# Designing a minibinder for methylated-DNA--[protein]-cysteine S-methyltransferase

The target is methylated-DNA--[protein]-cysteine S-methyltransferase from Bacillota.

Target sequence: MIKEAARQLNEYFNGERKVFDLPLDLTGTSFQTKVWQELLKIPYGETKSYKDVAIAINNPKACRAVGMANNKNRIMIVVPCHRIIGSNKKLVGYAGGLKLKEQLLNLEKNFN

Starting binder sequence: MLRRIKEELVREGKIPEEEARVSQVFSSDETLVVAAHFEDGKLKVIYLDEDGNILYERTFDLR

Structure prediction before any mutation:
Amino acid sequence: MIKEAARQLNEYFNGERKVFDLPLDLTGTSFQTKVWQELLKIPYGETKSYKDVAIAINNPKACRAVGMANNKNRIMIVVPCHRIIGSNKKLVGYAGGLKLKEQLLNLEKNFN
Amino acid sequence: MLRRIKEELVREGKIPEEEARVSQVFSSDETLVVAAHFEDGKLKVIYLDEDGNILYERTFDLR
């Protein structure tokens, strides 16, 4: 599993992989799990807002809580926490820093 | 586990304290740890086991 996960991540970083085929353990609260599952639906090279995700999980007033759940994602990239942005298209809050988030989004834009 | 691994990598000068992320991929039997940061126009990635042993490192040009 470690070899296969690293292989798929290397392919992603090279712009060669857009979809992951890996078993994931997304254990968390019911709210966290709903957020992470919604993140998985965001296609490569696309983004959604925190509000879009809050609406999609039927909790339209929970944007701040969505952001907190997004930052608690333990499986970066494969669960694409970098693909969620502010409604004004600004990059806000990312556990690895905004520079890394921007570079991941630029990677996907360049190879899409 | 991830906080300990991050702190060790920072102390060793392998990643910066800020603008870096340490993350994992789970399986039933094994965990891959991934430490990633952007430096000098390149994405630098360290793959580790769950004990924090470096398996290998890669550098990617994202231009």

All structures and outcomes here are computational predictions, not measurements.

## Design 1: Q24E

Problem: State how the binder substitution Q24E alters the predicted interaction with the target.

Solution: It leaves the predicted interaction about the same. Position 24, in the binder's first strand, keeps its backbone hydrogen bond to target R74, while packing against that residue gives way to a salt bridge. Binder R21 loses contact with target Y94, and binder Y56 loses its hydrogen bond to target N10, which may offset the charge pairing. The starting binder remains the current lead.

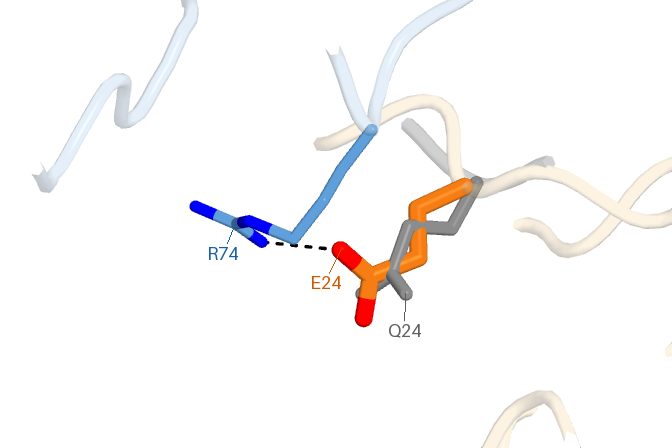
Q24E beside target R74, with the old side chain in gray, the new one in orange and the target in blue. The close-ups each come from a single predicted structure, whose polar contacts are dashed; some don't hold up in repeat predictions, and the text doesn't count them.

## Design 2: L43Y and R63P

Problem: True or false: relative to the current lead, L43Y with R63P is predicted to favor binding.

Solution: False; the pair is predicted to disfavor binding. In the current lead, third-strand L43 rests against target F13, and terminal R63 only grazes target N110. The variant cannot be placed reliably on the target, so contacts do not explain the result or single out either substitution. Neither is kept.

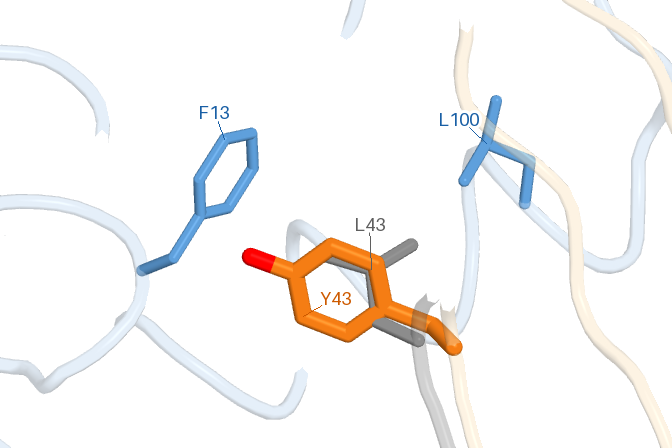
L43Y near target F13 and L100, with the variant overlaid on the earlier design's pose.

## Design 3: R21D and V45Y

Problem: Would you expect R21D with V45Y to loosen the binder's hold?

Solution: Yes, the predicted hold loosens greatly. First-strand R21 originally lies against target M76, Y94, A95 and G96, with hydrogen bonds to Y94 and the N73 backbone. Third-strand V45 touches target F13. The variant has no dependable modelled position. A short acid might forfeit the arginine's contacts, or tyrosine might crowd target F13, but their effects cannot be separated. Both are dropped.

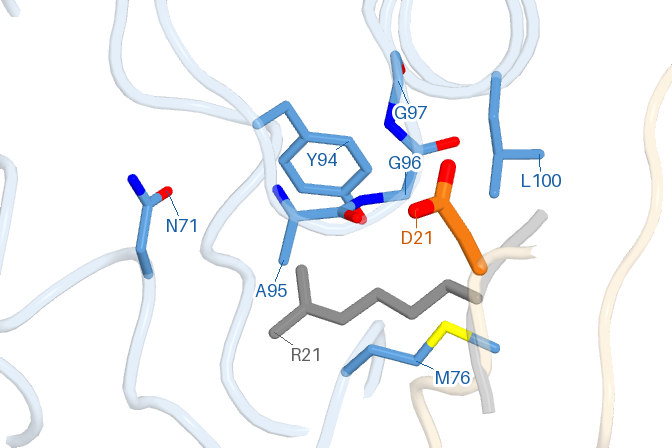
R21D near target M76, Y94, A95 and G96, with the variant overlaid on the earlier design's pose.

## Design 4: R21E

Problem: Describe how the R21E variant is predicted to bind compared with the current lead.

Solution: It is predicted to bind more weakly. Its placement is uncertain, so what replaces the arginine's contacts is unknown. Plausibly, a negative charge is ill suited to the target's nonpolar M76 and nearby backbone carbonyls. The binder keeps R21.

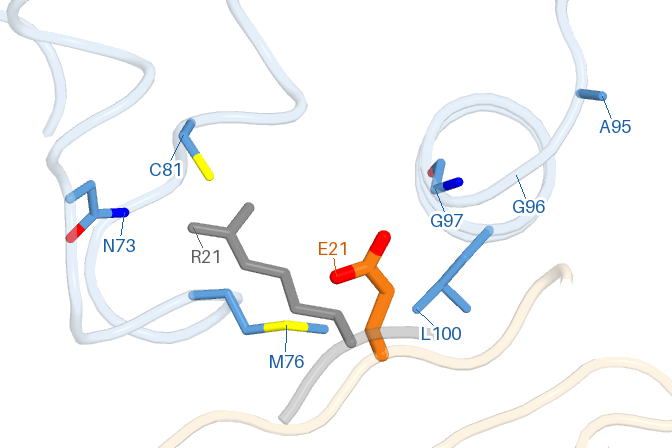
R21E among target N73, M76, A95, G96 and L100.

## Design 5: F26P and S27V

Problem: Is F26P with S27V likely to be harmful to binding?

Solution: No, the pair is predicted to be beneficial. In the first strand, F26 only leaned on target D25; proline keeps that contact, adds a backbone hydrogen bond to it and reaches target I75. S27 touched target M1, whereas valine also meets target I2, L22 and P23.

Added nonpolar packing and backbone pairing probably outweigh the contacts that binder E19 and A20 lose with target G96, G97 and K99. Neither substitution can take sole credit. This design becomes the current lead.

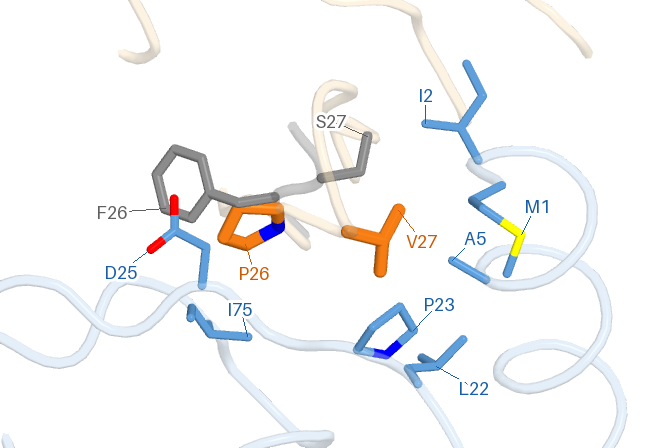
F26P and S27V with target M1, I2, L22, P23, D25 and I75.

## Design 6: S23F

Problem: State how S23F alters the modelled interaction between binder and target.

Solution: The modelled interaction is enhanced. Serine at this first-strand position touches target M76, while phenylalanine spans both M76 and I77. The ring probably covers these nonpolar side chains better than a small hydroxyl can. Elsewhere, binder L43 gains contact with target L100, and binder R21 loses its hydrogen bond to the target N73 backbone. S23F is carried forward.

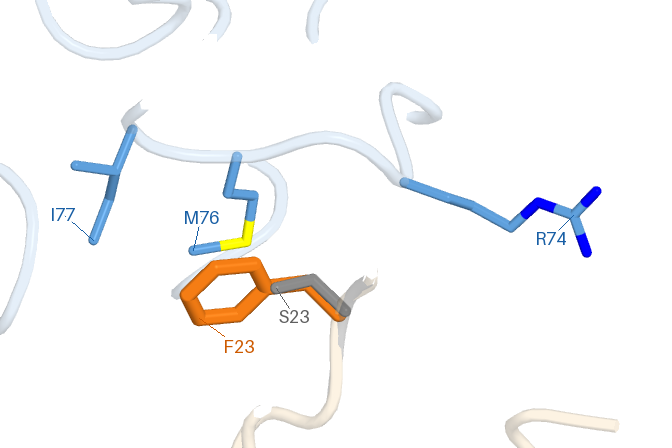
S23F beside target R74, M76 and I77.

## Design 7: L43K

Problem: True or false: relative to the current lead, L43K is expected to favor binding.

Solution: False; it is expected to disfavor binding strongly. Leucine sits against target F13 and L100. Lysine still touches target F13 but trades L100 for L107, and binder L62 loses its own contact with target F13. The likely cost is drawing a charged group out of water into nonpolar surroundings. L43 stays.

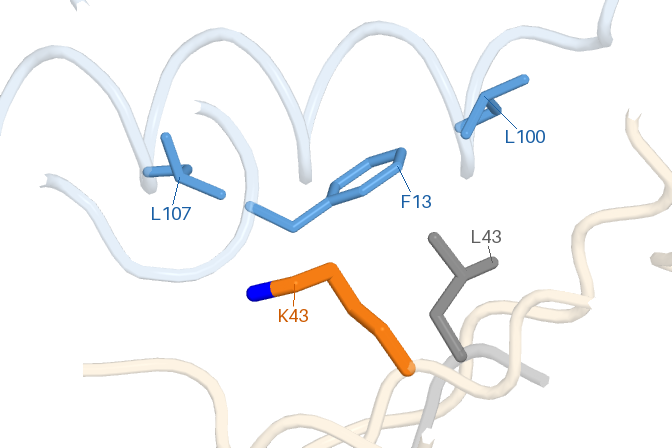
L43K with target F13, L100 and L107.

## Design 8: F23D

Problem: Would you expect F23D to loosen the binder's hold?

Solution: Yes, the computed hold is far looser. The substitution removes the ring covering target M76 and I77, and no reliable bound arrangement emerges. Aspartate is presumably too short and too strongly hydrated to serve this hydrophobic patch. F23 stays.

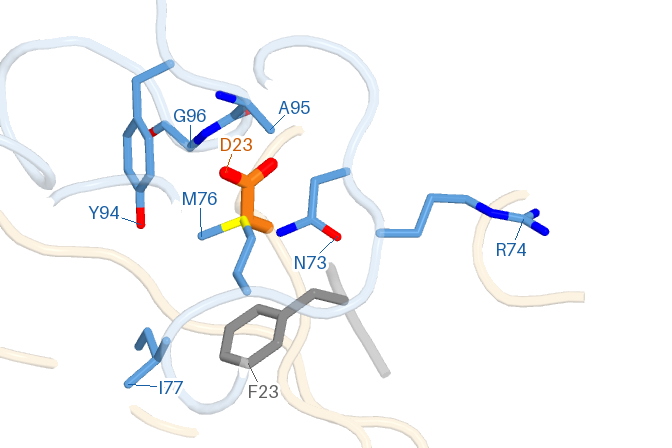
F23D near target R74, M76 and I77, with the variant overlaid on the earlier design's pose.

## Design 9: Q24Y and R58N

Problem: Describe how the variant with Q24Y and R58N is predicted to bind compared with the current lead.

Solution: Its predicted binding is weaker. Tyrosine preserves glutamine's backbone hydrogen bond and packing with target R74 and also touches target I75. Fourth-strand position 58 only brushes target N10 before and after. Binder Y56 loses its hydrogen bond to target N10, but that also happened without a net penalty in Design 1. The contacts give no clear explanation, and both substitutions are dropped.

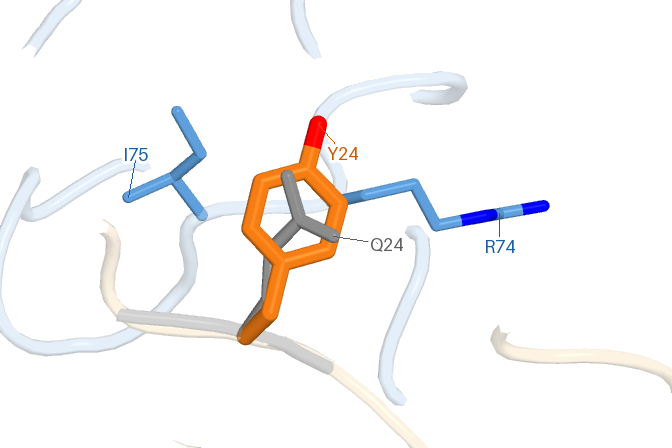
Q24Y beside target R74 and I75.

## Design 10: R63N

Problem: Is R63N likely to be harmful to binding?

Solution: No, it is predicted to be roughly neutral. The binder's last residue skims target Q103 and N110 as either arginine or asparagine, which suggests that its charge matters little. Binder R21 gains a hydrogen bond to the target G96 backbone without evident benefit. The current lead is unchanged.

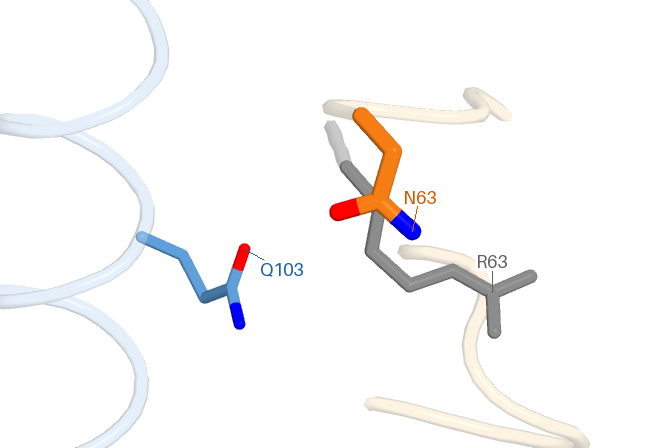
R63N near target Q103.

## Design 11: F38V

Problem: State how F38V alters the predicted interaction with the target.

Solution: The predicted interaction is diminished. From the second strand, both side chains contact K99, L100 and Q103 on a target helix, but valine probably covers them less fully. The ring may also support its neighbors, since without it binder L43 loses contact with target L100 and binder L62 with target F13. F38 is retained.

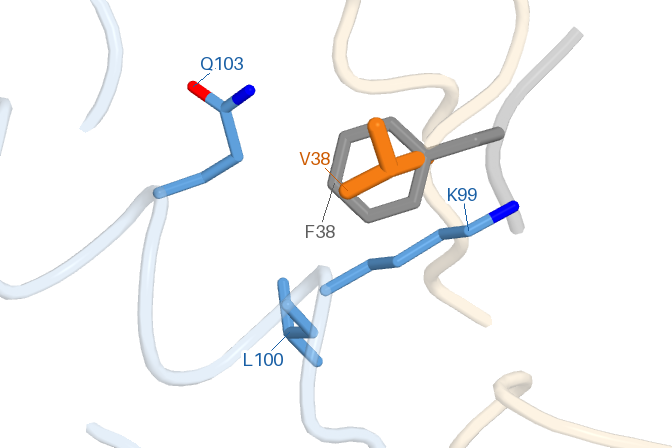
F38V against target K99, L100 and Q103.

## Design 12: R21A

Problem: True or false: relative to the current lead, R21A is predicted to favor binding.

Solution: False; predicted binding is essentially unaffected. In the current lead, arginine touches target A95 and G96 and hydrogen-bonds to the A95 backbone. Alanine gives up that bond and rests against target M76 and G96. The long, positive side chain thus appears dispensable here. R21E may have suffered mainly from its negative charge, although it was made in a different background. The current lead keeps R21.

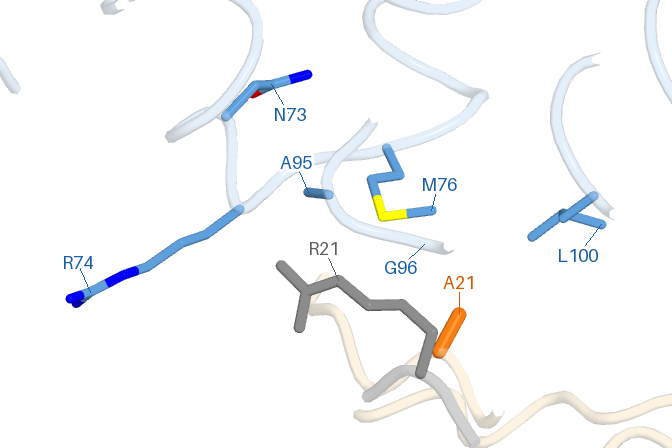
R21A with target M76, A95 and G96.

## Design 13: F23V

Problem: Would you expect F23V to loosen the binder's hold?

Solution: Yes, the modelled hold loosens. Valine keeps the contact with target M76 but falls short of I77, and binder L43 loses contact with target L100. Taken with serine and aspartate, this suggests that position 23 needs reach as well as nonpolar character. F23 is kept.

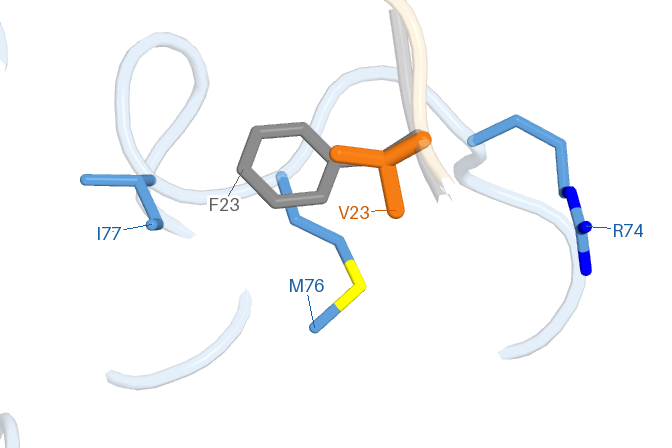
F23V beside target R74, M76 and I77.

## Design 14: D29G

Problem: Describe how the D29G variant is predicted to bind compared with the current lead.

Solution: It is predicted to bind more tightly. D29, in the loop after the binder's first strand, has no consistent target contact. With glycine there, the backbones of binder G29 and S28 both hydrogen-bond to target D25. Glycine may let the loop turn more easily, and removing the acid may relieve repulsion from target D25. These gains apparently outweigh lost packing of binder V27 with target L22 and binder E30 with target I2. D29G joins the current lead.

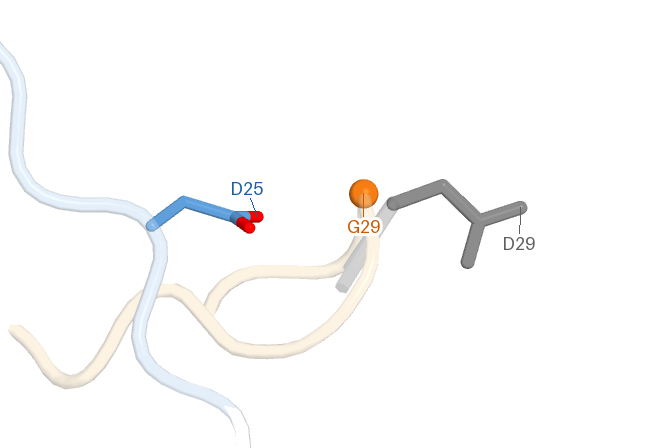
D29G next to target D25.

## Design 15: V25M

Problem: Is V25M likely to be harmful to binding?

Solution: Yes, it is predicted to be very harmful. First-strand V25 fits against target A5 and V78. Methionine keeps target V78 but exchanges A5 for L9. That exchange alone hardly explains so large a penalty. Perhaps the longer side chain crowds a space suited to compact valine, whose branching also favors a strand. V25 stays.

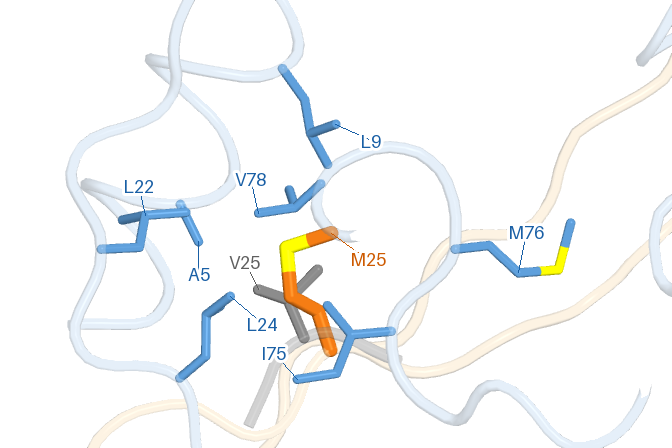
V25M among target A5, L9 and V78.

## Design 16: Q24R

Problem: State how Q24R alters the computed interaction with the target.

Solution: The computed interaction is diminished. Arginine keeps the backbone hydrogen bond to target R74 but stops packing against it, instead hydrogen-bonding to target N73 and touching I75. Binder R21 also ends up close to target R74. Clustered positive charge may cost more than the new bonds return, consistent with glutamate being tolerated at position 24. Q24 is retained.

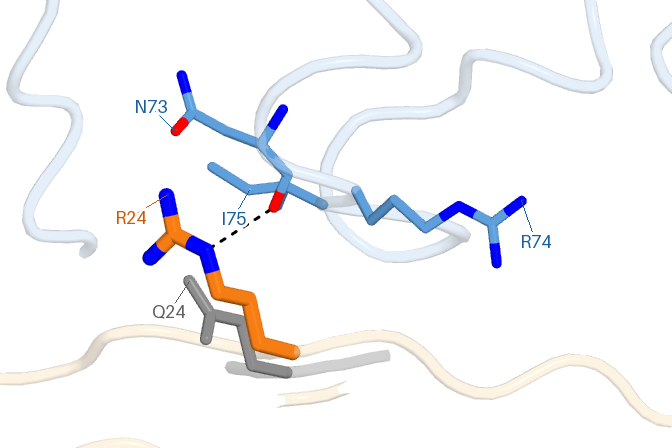
Q24R with target N73, R74 and I75.

## Design 17: F60Y

Problem: True or false: relative to the current lead, F60Y is expected to favor binding.

Solution: False; expected binding is about the same. Either ring at this fourth-strand position lies across target N10, F13 and N14. Tyrosine adds a hydrogen bond to target N10, but binder Y47 loses its own bond and packing there, so the changes probably cancel. The current lead keeps F60.

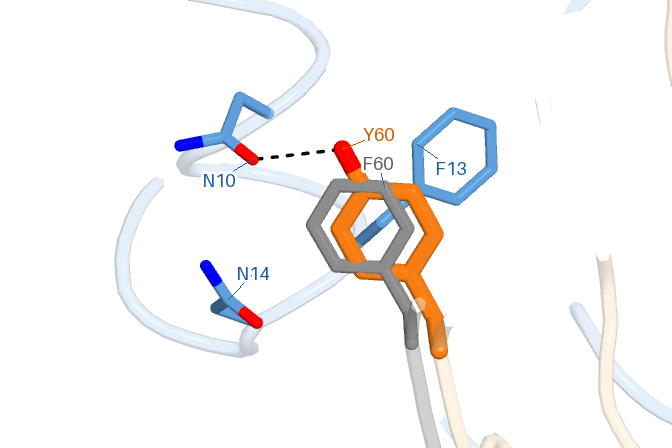
F60Y against target N10, F13 and N14.

## What this target wants from a binder

The best design overall is Design 14, which carries S23F, F26P, S27V and D29G and is predicted to bind far better than the starting binder.

Its sequence: MLRRIKEELVREGKIPEEEARVFQVPVSGETLVVAAHFEDGKLKVIYLDEDGNILYERTFDLR

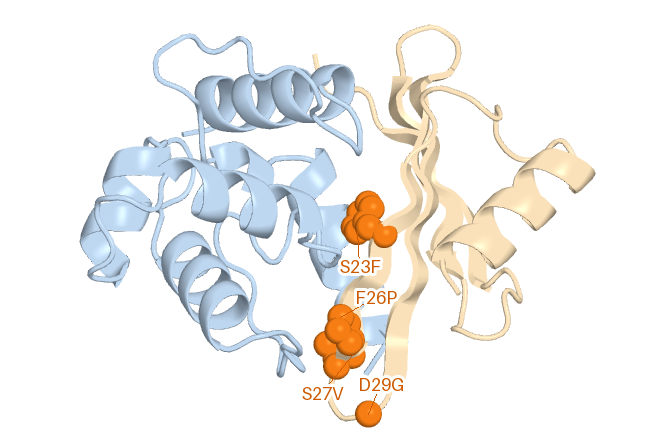
The whole final complex, with the target in pale blue, the binder in pale orange and side chains that differ from the start as orange spheres.

The predictions favor a first strand that pairs its backbone with target R74 and D25 and presents nonpolar side chains of matching size. That means a large ring at binder position 23, over target M76 and I77, and compact valine at 25, against target A5 and V78. Binder P26 and V27 are favored as a pair, followed by glycine at 29, where the loop backbone meets target D25.

Against the target's helices, the predictions favor phenylalanine over valine at binder position 38, and leucine over lysine at 43, beside target F13 and L100. Position 60 accepts phenylalanine or tyrosine. Binder L32, V45, Y47 and Y56 also contact this face in the model, though none was varied alone. Arginine appears dispensable at binder positions 21 and 63.

The predictions disfavor an acid at binder position 21, a small or charged residue at 23, arginine at 24 and methionine at 25. An extra hydrogen bond is not expected to help by itself when it displaces another or brings like charges together.